User: How does a minibinder grip a site where greasy side chains lie among polar groups that water already satisfies? The target is a bacterial cytidyltransferase-like domain-containing protein.

Target sequence: MKTALIFGVFDKLHKGHFDLFNQIKNQGFNISVCLALDEVVKYRKGQTPIQSFNERKQALESTDGINKVVAGDKQEGTFGAIKSEDPDVIAIGYDQIELSRAIEKWLKDKQINIPLIFLRAFEPQKYKSSLLRN

Starting binder: MKEFYFEAKGYRYRVRVDADEPVSLKFPDKSFKNLADVIDALKDELKKQFKGKKVFIHYIELIE

Predicted complex (target, then binder):
């Protein structure tokens, strides 16, 4: 079965997260999660997640359709999980446009041919983002 | 860069690839169930159209 890699914090799983997972599952993929480290989240957002890394990992591992959870990089932009997991696609959430640009550049620089798939927003009027490309 | 569209099991997708020429694909005469089913066929057809040259798929975007 083909694998999709998705990146995120996934703090306190909710309907929006489950919708993203369902979109990926409905496209025929198992899901591997690259889970952000507490210290990286603190650096970006000014505070750690509500749940610890291990709590978030355990919650994801208990979620139907999640095949594997791996730790994200300490140095942002390294994308070690792409190399280690070698996914068939990389799934990009509706609020992750900056991340998608970084991944596209990294893949091009490494000559790695893994397509991105862009996911739609759960309740688009409520969680609107700039997911549309040109 | 070139864009093209395809449909699989009621979903419509926009694909962007690293290609020098417009993409004109003929998929095998079979039904695909989902995106995972079509990826290998997509890569194979790109390889055939470009005579074995590697064509990178930037993204596949689900559209309505």
């Amino acid at each position: 079965m083909k694998t999709a890699l998705i990146f995120g914090v996934f703090d306190k799983l909710h309907k929006g997260h489950f919708d993203l997972f369902n979109q990926i599952k409905n496209q025929g993929f198992n899901i591997s999660v690259c889970l952000a480290l507490d210290e990286v989240v603190k650096y970006r957002k000014g505070q750690t997640p509500i749940q610890s890394f291990n709590e978030r990992k355990q919650a994801l591992e208990s979620t139907d359709g999640i095949n594997k959870v791996v730790a994200g990089d300490k140095q942002e932009g390294t994308f070690g999980a792409i190399k280690s997991e070698d996914p068939d696609v990389i799934a990009i959430g509706y609020d992750q446009i900056e991340l998608s640009r970084a991944i596209e550049k990294w893949l091009k620089d490494k000559q790695i041919n893994i397509p991105l798939i862009f996911l739609r927003a759960f309740e688009p009027q409520k969680y609107k983002s700039s997911l549309l490309r040109n | 860069m070139k864009e093209f569209y395809f449909e699989a099991k009621g979903y419509r997708y926009r694909v962007r690839v690293d290609a020098d020429e417009p993409v004109s694909l003929k998929f095998p005469d079979k039904s695909f169930k989902n995106l995972a089913d079509v990826i290998d066929a997509l890569k194979d057809e790109l390889k055939k159209q470009f005579k074995g040259k590697k064509v990178f798929i930037h993204y596949i975007e689900l559209i309505e």

Advisor: It has to cover the grease while replacing the hydrogen bonds it takes from water. Here the binder's third strand pairs with the target's strand at Leu116, while its helix meets target Gln27, Gly28, Phe29 and Lys2. All structures and outcomes here are model predictions, untested by experiment. Each step mutates the parent, the best design so far.

User: What comes of Phe56 to Trp, Tyr59 to Gly and Ile60 to Val, all in the third strand?

Advisor: The variant is inferior by the score. Trp56 reaches target Lys108, and Val60 trades Pro115 for Ile117 and adds a backbone bond to Phe118. Gly59, however, gives up most of tyrosine's contact with Leu116 and Phe118. Glycine also favors strands poorly, so it is a plausible but unproven culprit.

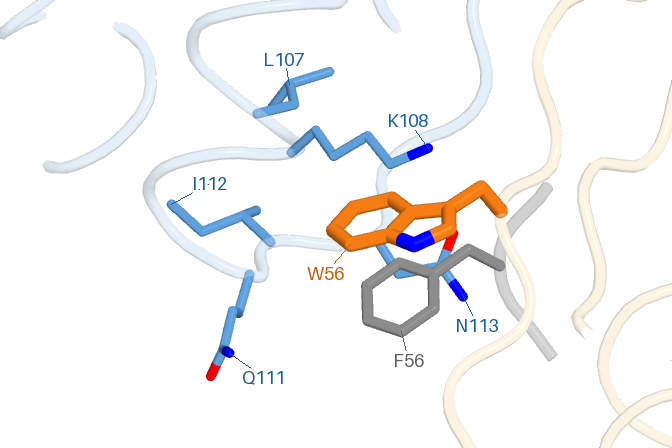
Phe56 to Trp near target Lys108 and Asn113, with the old side chain gray, the new one orange and target residues blue. Here and below, any dashes link polar atoms that lie close in one sampled model; only those that persist from model to model count as bonds in the text.

User: What about Asn34 to Arg, just before the helix, with Leu35 to Met inside it?

Advisor: By the score, this is inferior. Both original residues touch target Gln27, and Leu35 also meets Phe29. The variant has no reliable placement, so its contacts cannot tell us which mutation is responsible.

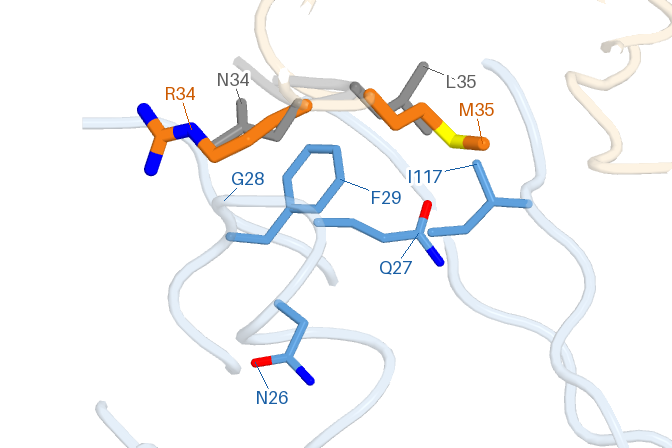
Leu35 to Met and Asn34 to Arg near target Gln27 and Phe29.

User: And Leu35 to Lys alone?

Advisor: That is far inferior, and the binding mode becomes uncertain. Leucine lies against target Phe29 while its backbone bonds to Gln27. Lysine probably brings a charge where shedding water is costly.

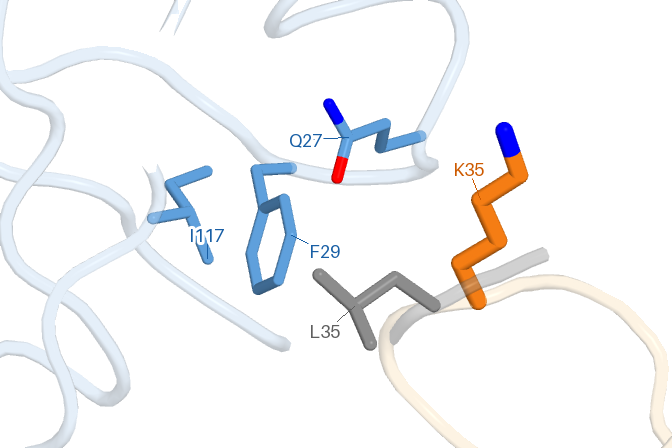
Leu35 to Lys beside target Gln27, Phe29 and Ile117.

User: Suppose Arg16 goes to Phe in the second strand, with Asn34 to Ser and Ala36 to Gly.

Advisor: The score puts it far below the parent, with no dependable pose. Arg16 has no lasting target contact, but Asn34 touches Gln27, and Ala36 nestles against Lys2, Gly28 and Phe29. Glycine could remove that packing and loosen the helix, though its effect is not isolated.

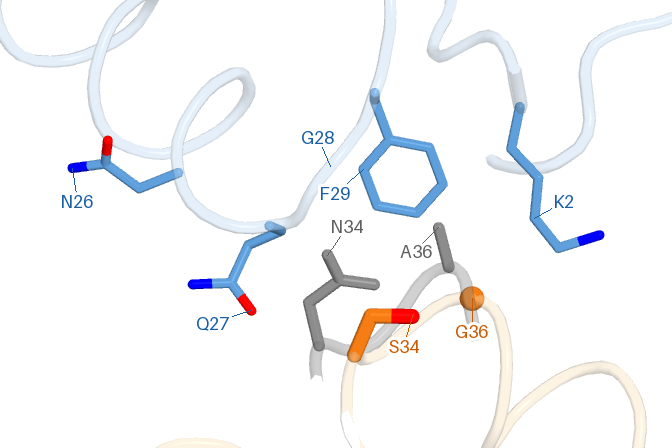
Ala36 to Gly and Asn34 to Ser near target Lys2, Gln27 and Phe29.

User: Does Arg16 to Ala matter by itself?

Advisor: It scores about level, and the parent stays. Neither side chain holds the target steadily, so this position seems to contribute little.

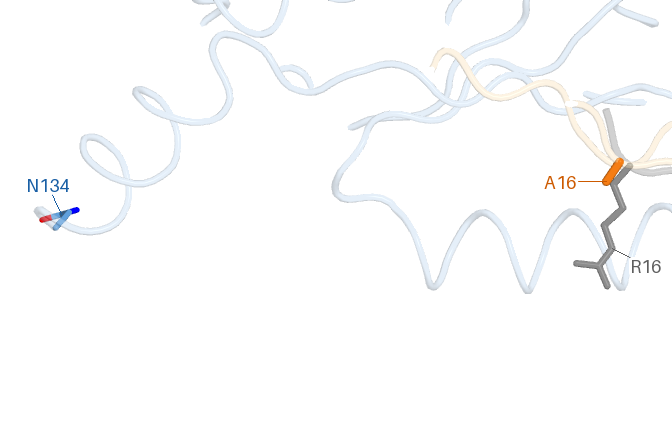
Arg16 to Ala, shown with target Asn134.

User: What of Asn34 to Asp, Ala36 to Ile and Asp40 to Ile, around the helix's start?

Advisor: A far inferior design results, with no trustworthy pose. Ile40 cannot make aspartate's salt bridge to target Lys2, and branched Ile36 may crowd the spot alanine fills. Asp34 also adds a charge near Gln27, so blame cannot be assigned.

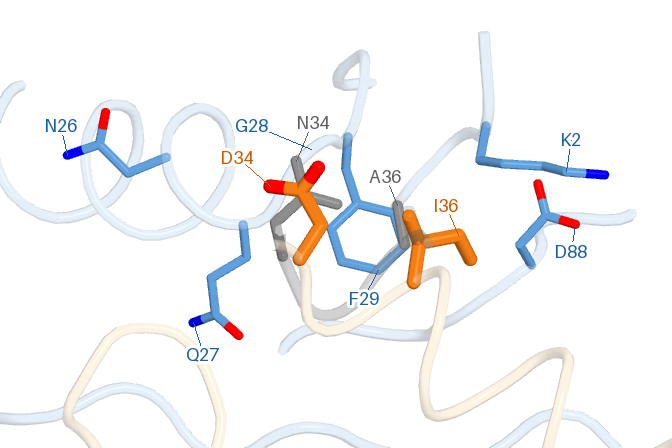
Ala36 to Ile and Asn34 to Asp near target Lys2, Gln27 and Phe29.

User: How does Tyr13 to Trp fare, in the second strand?

Advisor: It is superior by the score and becomes the parent. Tyrosine only grazes target Gln27, whereas the larger indole rests on both Gln27 and Leu119, probably covering more surface. Binder Leu35 also gains Ile117 and Leu62 gains Arg120, although Phe56 lets go of Gln111 and Ile112.

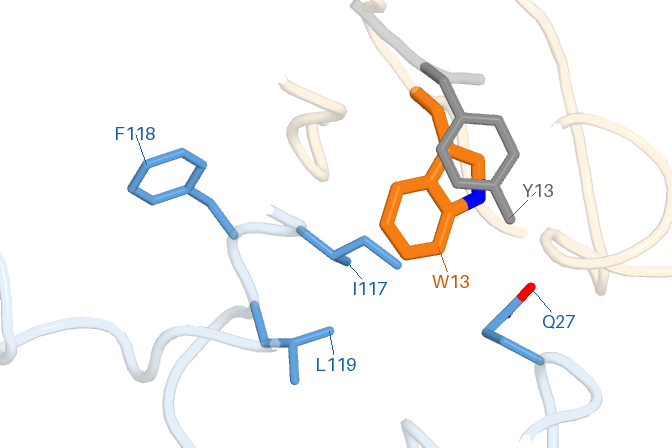
Tyr13 to Trp beside target Gln27 and Leu119.

User: And Phe56 to Tyr?

Advisor: The score is essentially unchanged, so Phe56 stays. Either ring lies against target Asn113, and the added hydroxyl finds no partner on the target.

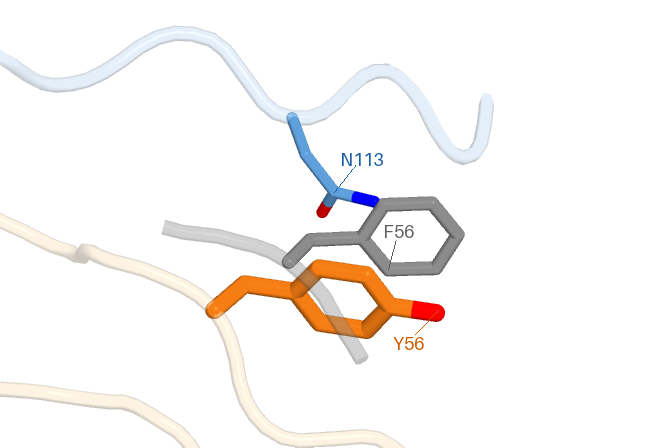
Phe56 to Tyr beside target Asn113.

User: Take Leu35 to Arg, His58 to Tyr and Ile60 to Gln together.

Advisor: This ranks far inferior, and its placement is unclear. In the parent, Leu35 and Ile60 both press on target Ile117, while His58 hydrogen-bonds to Glu104. Two polar replacements at a greasy patch are a likely cause, echoing Lys35, but Tyr58 could contribute.

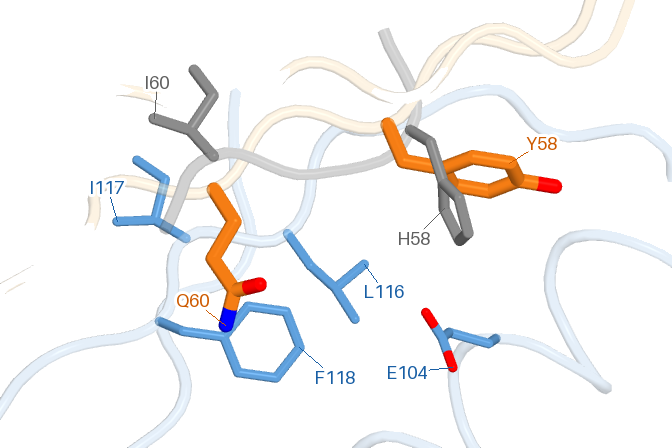
Ile60 to Gln and His58 to Tyr, overlaid on the parent's pose near target Glu104 and Ile117.

User: What does Lys9 to Asn do, in the loop before the second strand?

Advisor: It comes out inferior. Lysine lies along target Asn26 and Gln27; asparagine replaces that packing with a hydrogen bond to Asn26's backbone, and binder Ile39 loses Phe29. The new bond apparently fails to repay the losses in this parent.

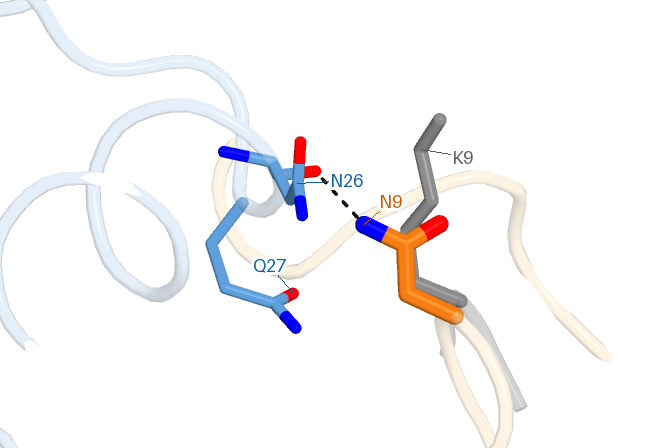
Lys9 to Asn beside target Asn26 and Gln27.

User: How about Lys9 to Glu, Leu35 to Met and Tyr59 to Gln?

Advisor: They roughly tie with the parent and are not kept. Glu9 loses touch with the target, but Met35 preserves packing on Gln27, Phe29 and Ile117, suggesting that another sizable nonpolar residue fits. Gln59 exchanges Leu116 contact for a hydrogen bond to Glu104, and binder Tyr11 gains one to Gln27. Gains may offset losses.

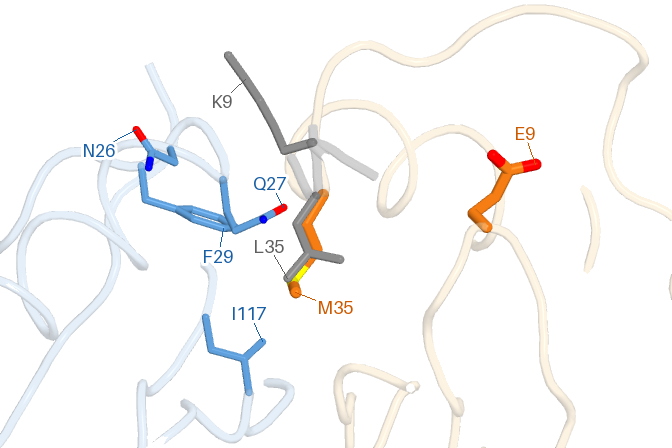
Leu35 to Met and Lys9 to Glu near target Asn26, Gln27 and Phe29.

User: And Leu35 to Ala, Phe56 to Leu and Tyr59 to Asn?

Advisor: By the score, the trio is inferior. Ala35 keeps its backbone bonds to target Gln27 but falls short of Ile117. Leu56 still touches Asn113, while Asn59 retains Phe118 and loses Leu116. Thinner packing overall may explain the decline.

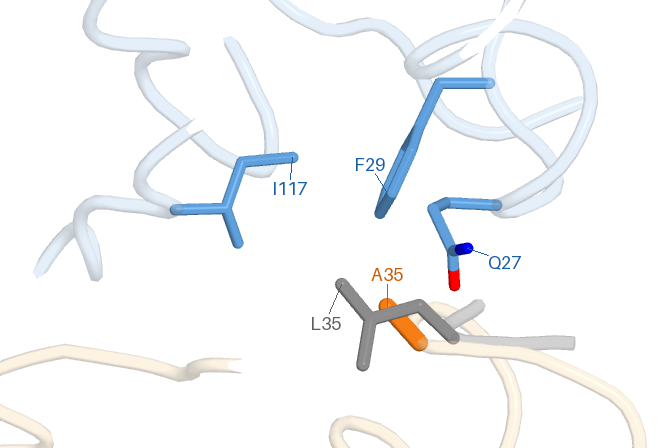
Leu35 to Ala beside target Gln27, Phe29 and Ile117.

User: What follows from Phe56 to His, Leu62 to Trp and Ile63 to Glu, along the third strand?

Advisor: The result is far inferior, and the binder shifts. His56 meets target Leu107 instead of Asn113, and Glu63 loses isoleucine's faint touch on Arg120. Trp62 lacks leucine's backbone bond to Phe118 and its packing on Arg120. The indole may be too bulky, though the other mutations cloud that inference.

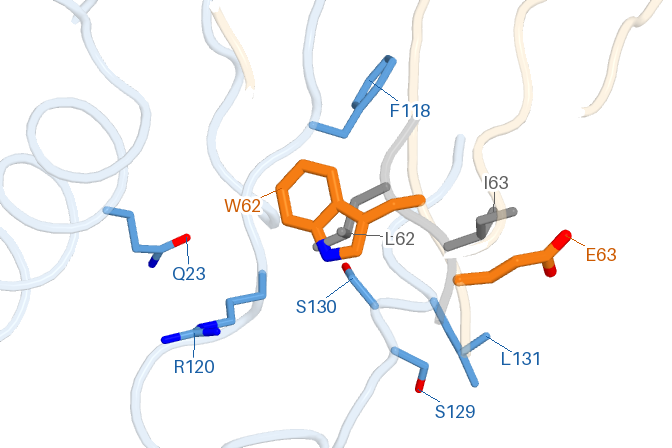
Leu62 to Trp and Ile63 to Glu near target Phe118 and Arg120.

User: And Leu62 to Tyr alone?

Advisor: This proves superior and is carried forward. Tyrosine keeps the backbone bond to target Phe118 and the packing on Arg120, and adds Leu119. Its flat ring seems to extend coverage without disturbing the strand pairing.

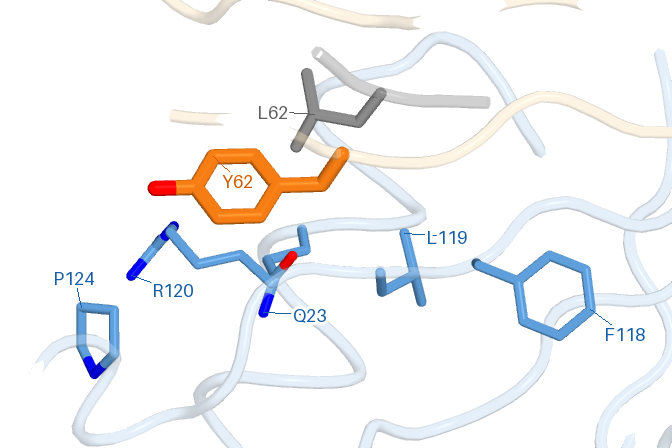
Leu62 to Tyr beside target Phe118, Leu119 and Arg120.

User: What if Lys9 to Asn is combined with His58 to Lys?

Advisor: The pair is superior by the score, and both join the parent. Asn9 again bonds to target Asn26's backbone. Lys58 keeps the backbone bond to Leu116 but loses histidine's bond to Glu104, which binder Tyr59 takes up while releasing Leu116. Lysine's charge may suit the nearby glutamate, though no salt bridge appears. Asn9 alone was inferior earlier, but the parent has changed, so neither mutation earns sole credit.

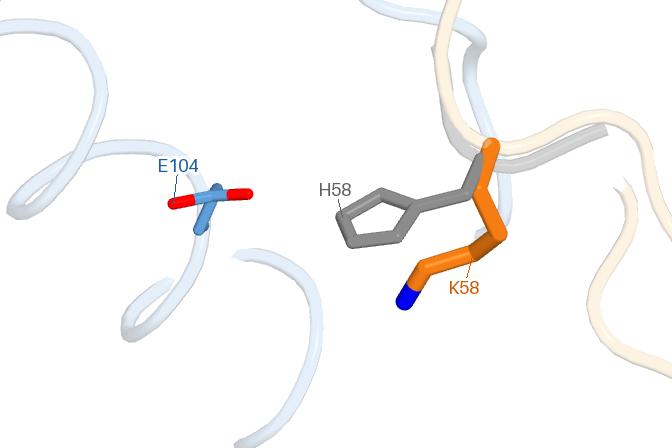
His58 to Lys near target Glu104.

User: Next, Ser24 to Thr in a loop, with Tyr59 to Ser?

Advisor: That pairing is inferior. Position 24 has no stable target contact either way. Ser59 touches Leu116 and Phe118 but gives up tyrosine's packing and hydrogen bond with Glu104. Either that loss or an effect of Thr24 within the binder could matter.

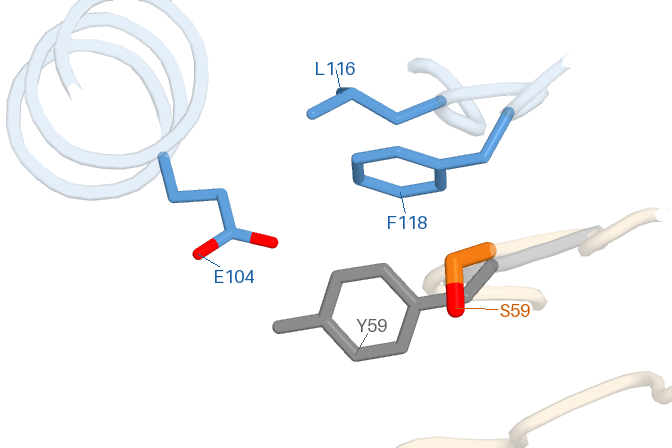
Tyr59 to Ser near target Glu104, Leu116 and Phe118.

User: And Tyr59 to Ser with Phe4 to Tyr in the first strand and Pro22 to Gly in a loop?

Advisor: The score hardly moves, and the parent stands. Ser59 again swaps target Glu104 for Leu116, while positions 4 and 22 make no steady target contact. Losing the Glu104 bond therefore need not be costly.

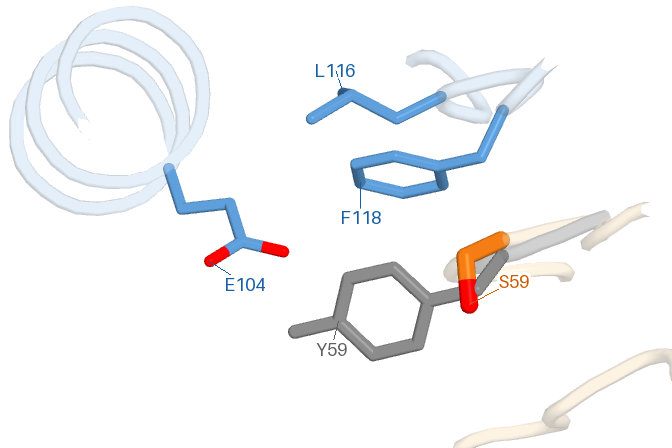
Tyr59 to Ser, shown with target Glu104, Leu116 and Phe118.

User: What about Tyr59 to Ser with Phe50 to Ala and Lys51 to Pro, in the loop before the third strand?

Advisor: This combination is superior, and all three are kept. Ser59 makes the same swap, and neither loop position holds the target before or after. Proline might stiffen the loop, but the contacts do not explain the gain. With three different outcomes for Ser59, its accompanying mutations seem to matter.

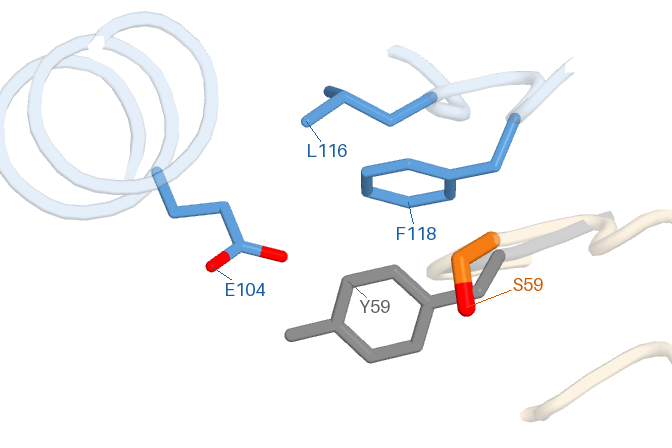
Tyr59 to Ser beside target Leu116, Phe118 and Glu104.

User: What happens with Tyr62 to Leu?

Advisor: The reversal is inferior by the score. Leucine keeps the bond to target Phe118 and contact with Arg120 but loses Leu119, which binder Trp13 picks up. Binder Tyr11 also loses its packing on Arg120. This supports the value of tyrosine's ring, and Tyr62 stays.

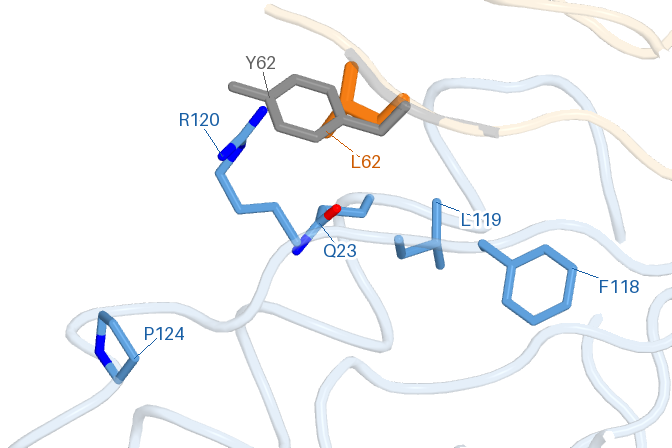
Tyr62 to Leu beside target Phe118, Leu119 and Arg120.

User: Which design is best overall?

Advisor: The one carrying Asn9, Trp13, Ala50, Pro51, Lys58, Ser59 and Tyr62. It is far superior to the start by the score, with a confidently predicted interface.

Final binder: MKEFYFEANGYRWRVRVDADEPVSLKFPDKSFKNLADVIDALKDELKKQAPGKKVFIKSIEYIE

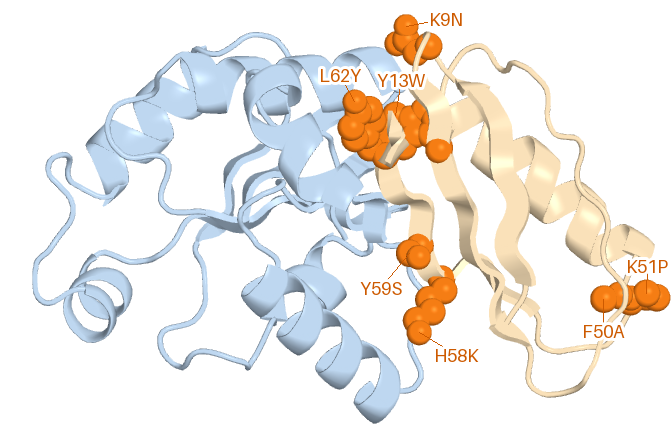
The final complex, with the target pale blue, the binder pale orange and side chains that differ from the start as orange spheres.

User: So what does this target want from a binder?

Advisor: The predictions favor a strand whose backbone, at binder positions 58, 60 and 62, pairs with target Leu116 and Phe118, with nonpolar Ile60 against Ile117. They favor a helix that bonds to target Gln27 and covers Phe29, with leucine or perhaps methionine at 35. Small Ala36 and Asp40, which pairs with target Lys2, look worth keeping, though neither is varied alone.

The clearest gains in predicted binding come from aromatic side chains: Trp13 on target Gln27, and Tyr62 on Leu119 and Arg120. Position 56 accepts phenylalanine or tyrosine, while the choices at 9, 58 and 59 depend on context.

Above all, the predictions argue against positive charge at 35. With less certainty, since these come in combinations, they disfavor glycine at 36 or 59, bulk at 36, a polar residue at 60 and tryptophan at 62.